# A nanobody against a GIY-YIG nuclease family protein

The target is a GIY-YIG nuclease family protein from Hyphomicrobiales: MANCPTDGGIYVLLARLEQPLTITRPRLAELEPGLYVYAGSAYGPGGLRSRLARHLRPDKPQRWHIDQITTRAETKYAIGWTDGKECELQAALAAGGNITYPLPGFGSSDCRSCPSHLLRIIL

The starting nanobody, numbered sequentially like the target: DVQLVESGGGLVQAGGSLRVSCAASGRTSSVLVTGWFRQAPGKEREFVAAISLVLDSTYYADSVKGRFTISRDSAKNTVYLQMNSLKPEDTAVYYCAASNLVPYDGRLTESSFKYWGQGTQVTVSS

This is the structural model for those sequences.
């Protein structure tokens, strides 16, 4: 039996919006221009490389809520780590301070202690 | 937890060709970019080429564009640098490096690379 998560891990997407963006899912909101950070994990088939390839390509249908942001961001970066837990990653990102949660509950339905897995950096 | 091993260095005549390889092992799932740097005696280490393992995009220093080609064999977890039209100025120790960062615009600096091999010598004689 395989017991090594060699294809899986956690990641951060960093995205900069230069223009205001109206999103409609999960609910109507307006995102200010600024720097946004999204915490995620990829433990399914294809692992980190496949998941990040999906997020970083601009020519995709908007199927997931995060796609509304990643298809409109002018600048996108990704960082990955083998193994780890998405909720712990979110907590580590938030611990640095100078953040807000423009969409409370976004991407965090499986994590009762996380306000949101989408953070906005206040400069 | 990631090991990088270079091979394929050696002595070659100017105008010749040489292929160097970088085999990665260990916990490689977070290796998202693999690249090559080189350091000539008395000089700073400089970027040569990189390939994104996420996007399959390639990046080259201006001094090697059109002469060097980076590629990969995912089945062997190996990255190659094919070096053609070699010049004495290409003489250096060539280092393989790996990163867990995928930059938007392909700008790669030495500080972005977390894992490094021991290097392989390439010598181009005139």
């Amino acid at each position: 039996m395989a017991n090594c998560p060699t294809d899986g891990g956690i990641y951060v997407l960093l995205a900069r919006l230069e223009q205001p963006l109206t999103i409609t899912r999960p609910r109507l909101a307006e995102l200010e221009p600024g720097l946004y950070v999204y915490a995620g994990s990829a433990y399914g088939p294809g692992g980190l490389r496949s998941r990040l390839a999906r997020h970083l390509r601009p020519d995709k249908p908007q199927r997931w809520h995060i796609d509304q942001i990643t298809t409109r961001a002018e600048t996108k970066y990704a960082i990955g780590w083998t193994d780890g837990k998405e909720c712990e990653l979110q907590a580590a990102l938030a611990a640095g301070g100078n953040i807000t949660y423009p969409l409370p509950g976004f991407g965090s339905s499986d994590c009762r202690s996380c306000p949101s897995h989408l953070l906005r950096i206040i400069l | 937890d990631v090991q990088l091993v270079e091979s394929g260095g050696g002595l070659v005549q100017a105008g010749g060709s040489l292929r160097v390889s970088c085999a990665a092992s260990g916990r490689t799932s977070s290796v998202l970019v693999t690249g090559w740097f080189r350091q000539a005696p008395g000089k700073e280490r400089e970027f040569v080429a990189a390939i994104s393992l996420v996007l399959d995009s390639t990046y080259y220093a201006d001094s090697v564009k059109g002469r060097f080609t980076i590629s990969r064999d995912s089945a062997k977890n190996t990255v190659y640098l094919q070096m053609n039209s070699l010049k004495p100025e290409d003489t250096a120790v060539y280092y393989c490096a790996a990163s867990n960062l995928v930059p938007y615009d392909g700008r790669l600096t030495e500080s972005s690379f977390k894992y490094w091999g021991q290097g392989t010598q390439v010598t181009v004689s005139s």

All structures, and all judgements of whether binding rises, falls or holds, are computed rather than measured.

## CDR1 and CDR3

Problem: Which way does R27K/L101N/V102D shift the starting binder's predicted affinity?

Solution: Sharply downward, so the starting design remains the template. In it, R27 forms a salt bridge with target D83, while L101 and V102 pack against target I79 and L56. The mutant cannot be placed reliably, perhaps because polar groups replace two hydrophobic contacts.

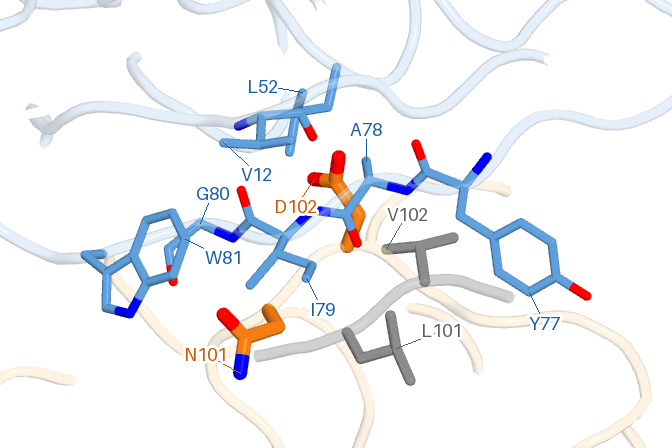
V102D and L101N overlaid on the template's pose near target Y77, A78 and I79, with old side chains gray, new ones orange and target residues blue. Here and below, any dashes link polar atoms that lie close in one sampled model; the text counts only contacts that most of the models share.

Problem: What's the computed verdict on V31L/N100F?

Solution: Strongly unfavourable. The template's V31 backbone hydrogen-bonds to target R49, and N100 bonds to target G80 through both backbone and side chain. Phenylalanine cannot make that side-chain bond, a possible cause, though the mutant's binding mode is unresolved.

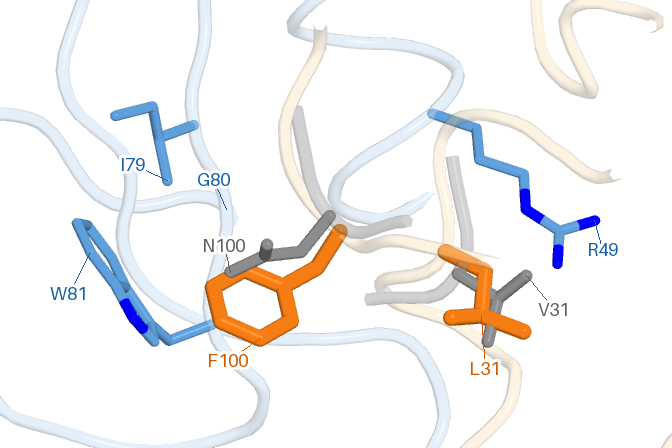
N100F and V31L overlaid on the template's pose near target R49 and G80.

Problem: True or false: with S30P/L32M/P103L, the binder is predicted to bind less well than the template.

Solution: True, far less well. S30 hydrogen-bonds to target T82, L32 touches target L52, and P103 rests on target Y77. Moving prolines in and out may reshape both loops, but no trustworthy complex emerges to show it.

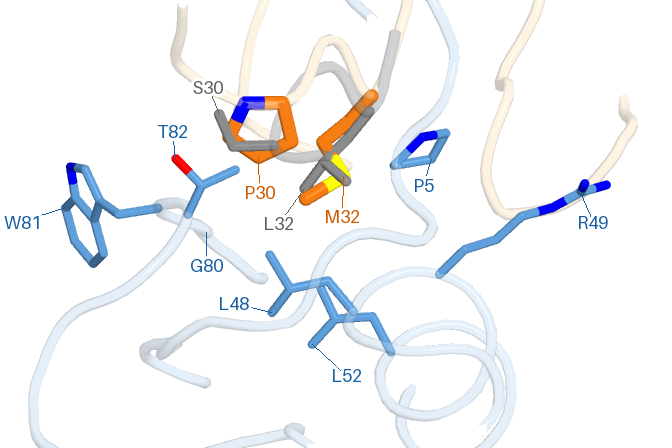
S30P and L32M beside target L52, W81 and T82.

Problem: Does S29A/S30A/L32F make the modelled binder less sticky toward the target?

Solution: No, stickier, and this mutant becomes the template. The alanines give up the serines' hydrogen bonds to target T82 but still pack on target D7 and W81. Where L32 reached only target L52, F32 also meets L48, R49 and G80, and binder V102 gains target A78. The ring plausibly fills space between helix and strand, though the substitutions are not tested separately.

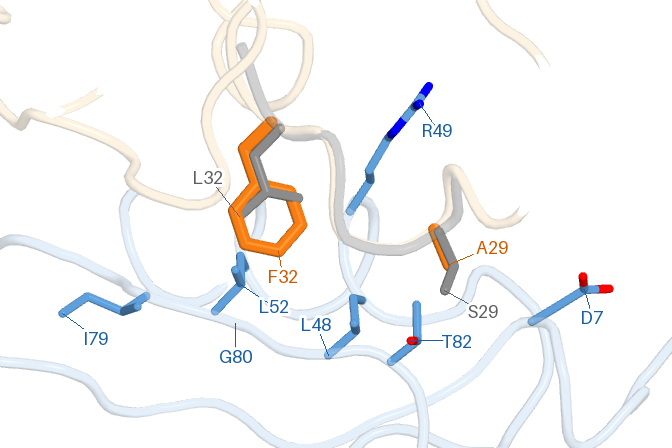
S29A and L32F among target D7, L48, R49, L52, G80 and T82.

## CDR2, the target helix and the strand near K76

Problem: Following L55K/Y104Q, how does predicted binding compare with the template's?

Solution: It is comparable, and the template stays. K55 packs on target L56 as leucine did, presumably through its hydrocarbon stem. Y104 now lies against target E74 and T75; glutamine keeps T75 and hydrogen-bonds to the target's K76 backbone. Both positions seem to tolerate polar groups.

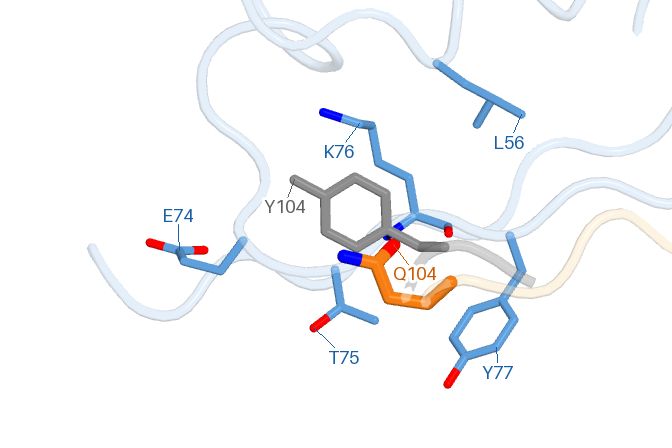
Y104Q beside target E74, T75 and K76.

Problem: Predict the direction in which V54I/Y104I shifts affinity.

Solution: Downward; affinity likely drops. I54 keeps valine's contacts with target R49, L52 and A53. I104 trades target E74 and T75 for K76, and binder V102 loses target A78. A small displacement of CDR3 may be responsible.

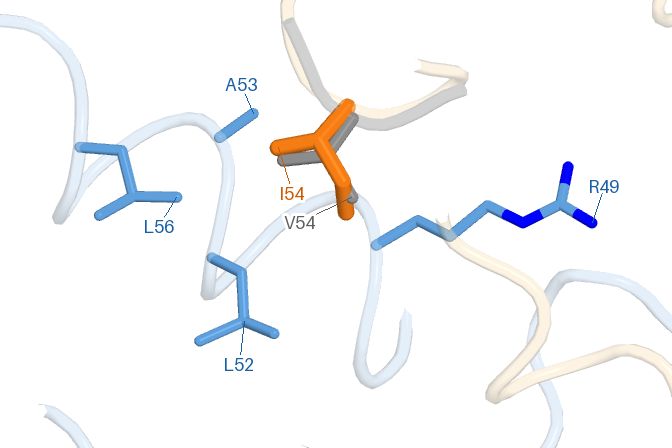
V54I against target R49, L52 and A53.

Problem: What's the modelled verdict on A29S/V54I/Y104L?

Solution: Unfavourable, with much weaker binding expected. S29 still touches target D7, and I54 keeps the same helix partners. L104 leaves target E74 and T75 to pack on K76 and pair with its backbone, while binder V102 again loses target A78. These modest differences do not explain so large a drop.

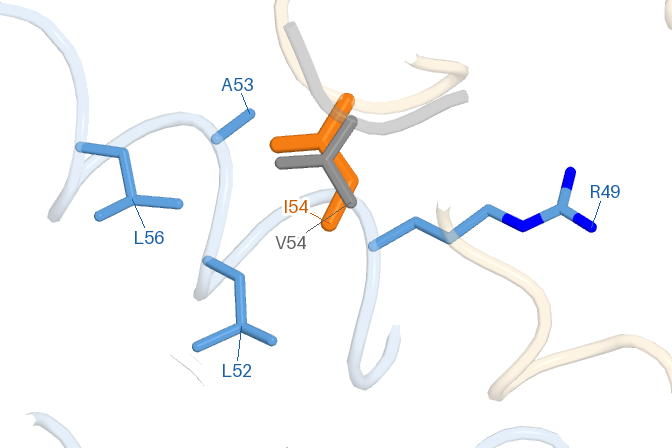
V54I beside target R49, L52, A53 and L56.

Problem: True or false: A29R/V102W/D105L is expected to weaken binding.

Solution: True, and greatly. The template's A29 sits against target D7, V102 fits against target L56 and A78, and D105 has no lasting contact. Arginine and tryptophan may be too bulky for their sites, but the mutant's placement is too uncertain to tell.

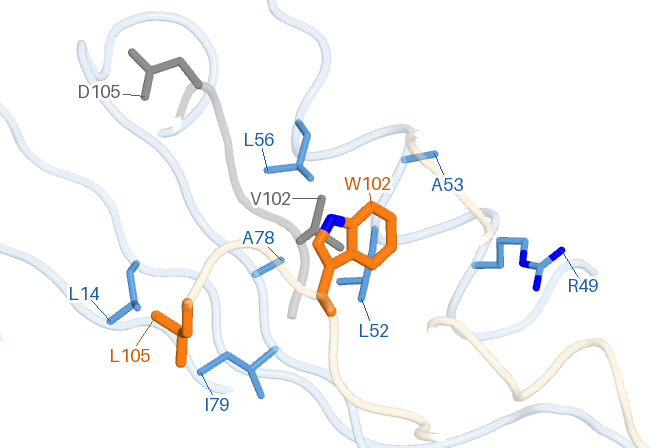
V102W and D105L with target L52, L56 and A78.

Problem: Is the R27T/V54M/Y104D mutant predicted to be less sticky?

Solution: Yes, far less. T27 only grazes target T82, and the salt bridge to target D83 is gone. M54 keeps the helix contacts, but binder L55 and V102 lose target L56 and A78, respectively. D104 packs on target T75 and K76 and hydrogen-bonds to the K76 backbone, and binder L101 gains target Y77. The losses apparently outweigh these gains.

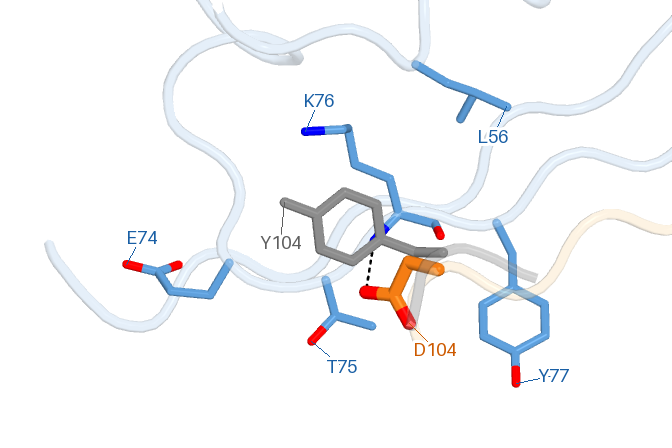
Y104D near target T75, K76 and Y77.

Problem: How does A30F/V54W/Y104D compare with the template in computed binding?

Solution: It binds far worse, with no dependable pose. In the template, A30 lies against target W81, V54 against the helix, and Y104 against target E74 and T75. Large rings at 30 and 54 could crowd surfaces that small side chains already reach.

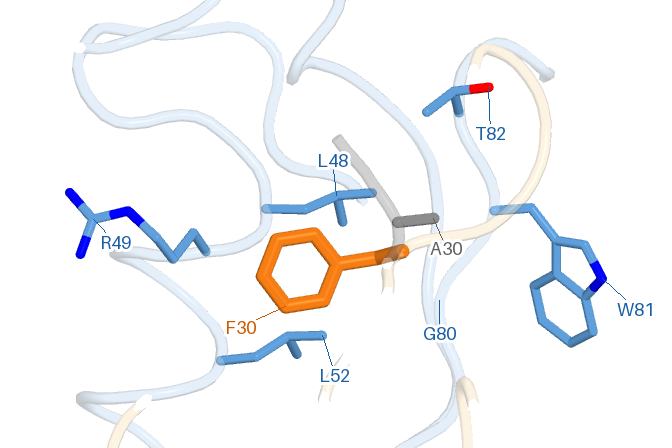
A30F near target G80, W81 and T82.

## The loops on either side of the target's strand

Problem: Which way does V31I/F32P/Y104F move predicted affinity?

Solution: Steeply downward, and the model cannot settle on a complex. V31I adds a carbon where the binder's backbone bonds to target R49, and Y104F removes a hydroxyl near target T75. F32P looks the most disruptive, since it removes the ring against target L48 and L52 and constrains the backbone.

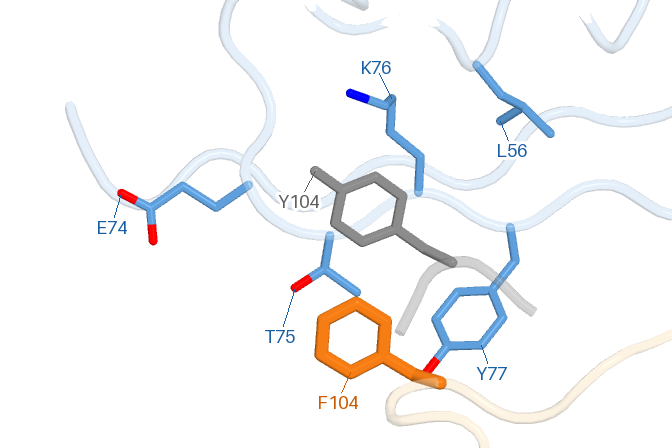
Y104F overlaid on the template's pose near target E74, T75 and K76.

Problem: What's the computed verdict on A29S/F32L/V102A?

Solution: Unfavourable, with weaker binding. S29 only brushes target D7 and nearby residues, and L32 retains just target L52. A102 keeps its backbone bond to target A78 but no longer packs there or on L56. Binder L101 gains target Y77, while V54 and Y104 lose target R49 and T75, respectively. The smaller side chains probably leave the interface underfilled.

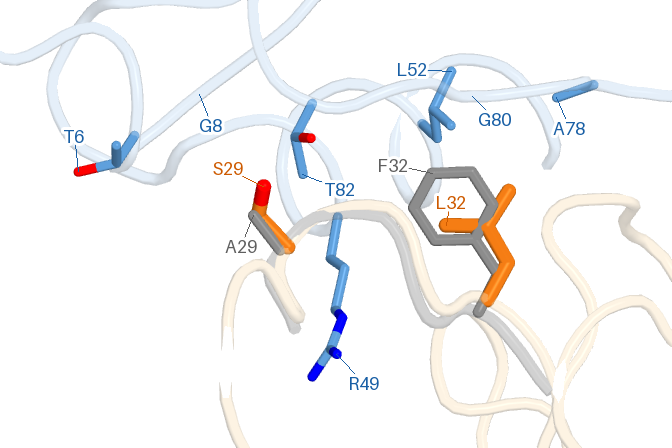
F32L and A29S near target R49, L52, G80 and T82.

Problem: True or false: with S57T/Y104D, the binder is no longer predicted to bind as well as the template.

Solution: False; it binds better in the model and becomes the template. Neither serine nor threonine at 57 holds a steady contact. D104 gives up target E74, packs on T75 and K76, hydrogen-bonds to the K76 backbone and forms a salt bridge with that lysine. Charge pairing is the likely benefit, though S57T may contribute. The earlier Y104D mutants carried other substitutions that may have masked it.

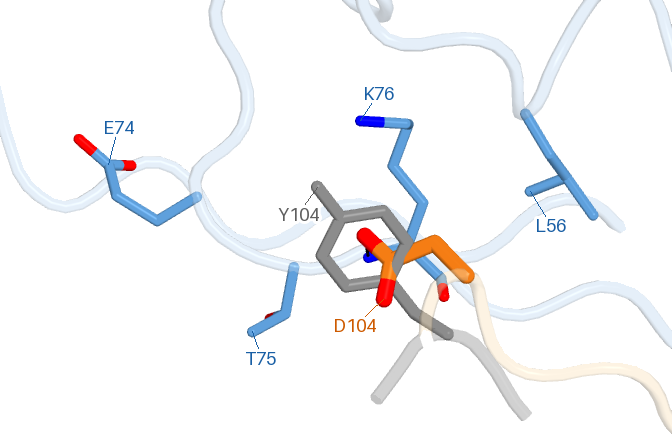
Y104D beside target T75 and K76.

Problem: Does R27Y/V102A make the modelled binder less sticky?

Solution: Yes, much less, and its position on the target is uncertain. Tyrosine cannot replace the salt bridge from R27 to target D83, and alanine is probably too short to reach target L56 as V102 does. Either loss could matter.

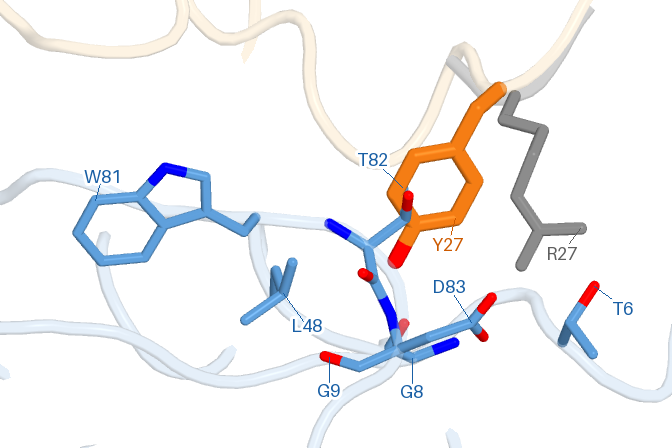
R27Y overlaid on the template's pose near target T82 and D83.

Problem: Following A29P/F32Y/V102I, how does expected binding compare with the template's?

Solution: It is far worse, with no credible pose. Proline restricts the loop beside target D7, tyrosine adds a hydroxyl near target L48 and L52, and isoleucine adds bulk by target L56 and A78. The fit may be too tight for even small additions, but no single cause can be assigned.

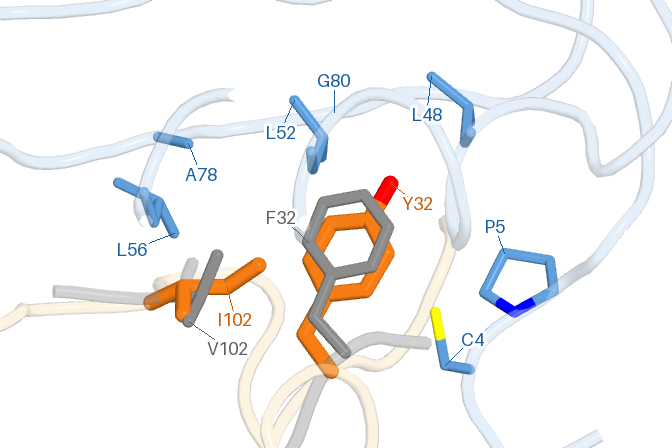
F32Y and V102I among target L48, L52, L56, A78 and G80.

## Around target Y77

Problem: Predict the direction in which P103S/F113Y shifts affinity.

Solution: Upward; affinity likely rises, and this mutant becomes the template. S103 packs on target Y77 as proline did, and position 113 has no steady target contact before or after. The contacts do not explain the gain, which might come from a change in CDR3's shape or flexibility.

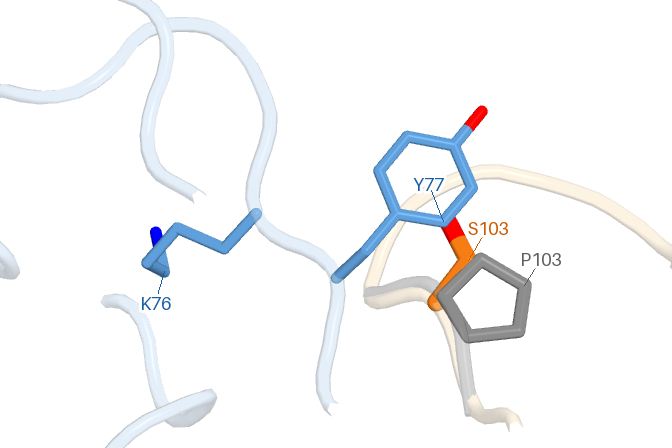
P103S beside target K76 and Y77.

Problem: What's the predicted verdict on A30S/V102A/S103P?

Solution: Strongly unfavourable. S30 keeps target W81 and adds G80, and P103 still touches target Y77. A102 retains its backbone bond but loses its packing on target L56 and A78, and binder V54 again loses target R49. Every mutant with V102A fares worse, which suggests that valine's bulk matters, although that substitution never appears alone.

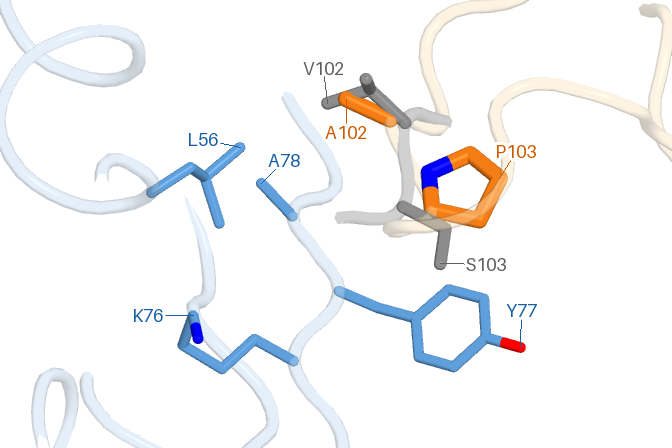
V102A and S103P near target L56, Y77 and A78.

Problem: True or false: A29T/S103E lowers predicted affinity.

Solution: True, so the template stays. A29 by now only skims target L48, R49 and T82, whereas T29 packs on target D7, G8 and L48. E103 keeps the contact with target Y77. The added contacts bring no net benefit, and they leave the decline unexplained.

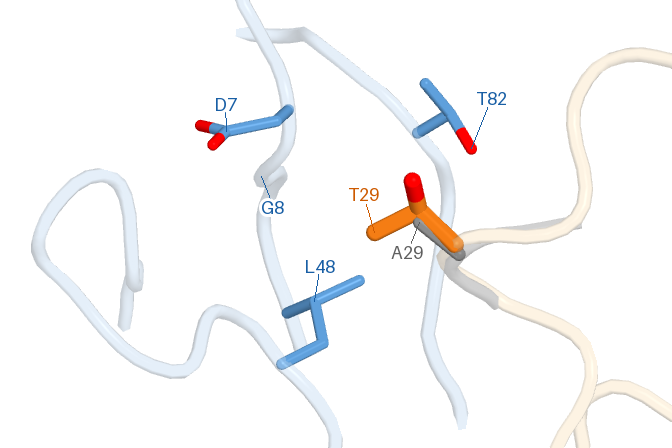
A29T near target D7, G8 and L48.

## The whole interface

The best design carries S29A/S30A/L32F/S57T/P103S/Y104D/F113Y. Its interface is modelled with confidence, and it is predicted to bind far better than the starting nanobody.

Its sequence: DVQLVESGGGLVQAGGSLRVSCAASGRTAAVFVTGWFRQAPGKEREFVAAISLVLDTTYYADSVKGRFTISRDSAKNTVYLQMNSLKPEDTAVYYCAASNLVSDDGRLTESSYKYWGQGTQVTVSS

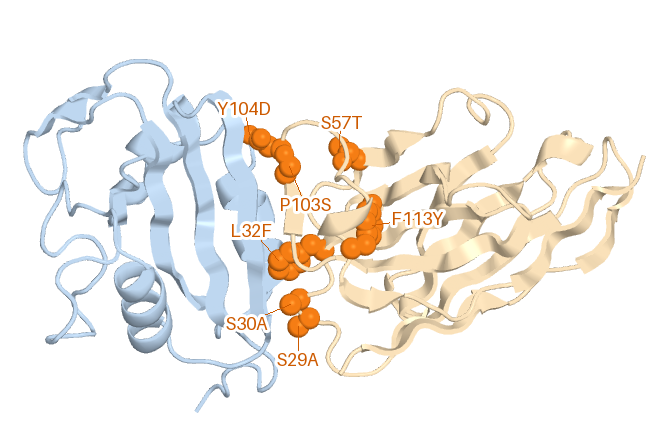
The final complex, with the target pale blue, the binder pale orange and side chains that differ from the start as orange spheres.

The predictions favor a binder that pairs CDR3 with the target's strand and packs hydrophobic side chains against the neighbouring helix. Binder N100, V102 and D104 make backbone hydrogen bonds to target G80, A78 and K76, respectively. Along that stretch, the favored side chains are an amide at 100, leucine at 101 against target Y77 and I79, valine at 102 against target L56 and A78, and serine at 103.

At the helix, the models favor phenylalanine at 32 and a compact valine at 54, with L53 and L55 packing alongside and the backbones of binder T28 and V31 bonding to target R49. Alanines suit 29 and 30. Two salt bridges flank this core, from binder R27 to target D83 and from binder D104 to target K76.

Because the substitutions come in groups, the cautions about single positions are inferences. The predictions argue against replacing R27 or N100, introducing proline into CDR1, placing bulky residues at 29, 30 or 54, and making V102 smaller, larger or charged.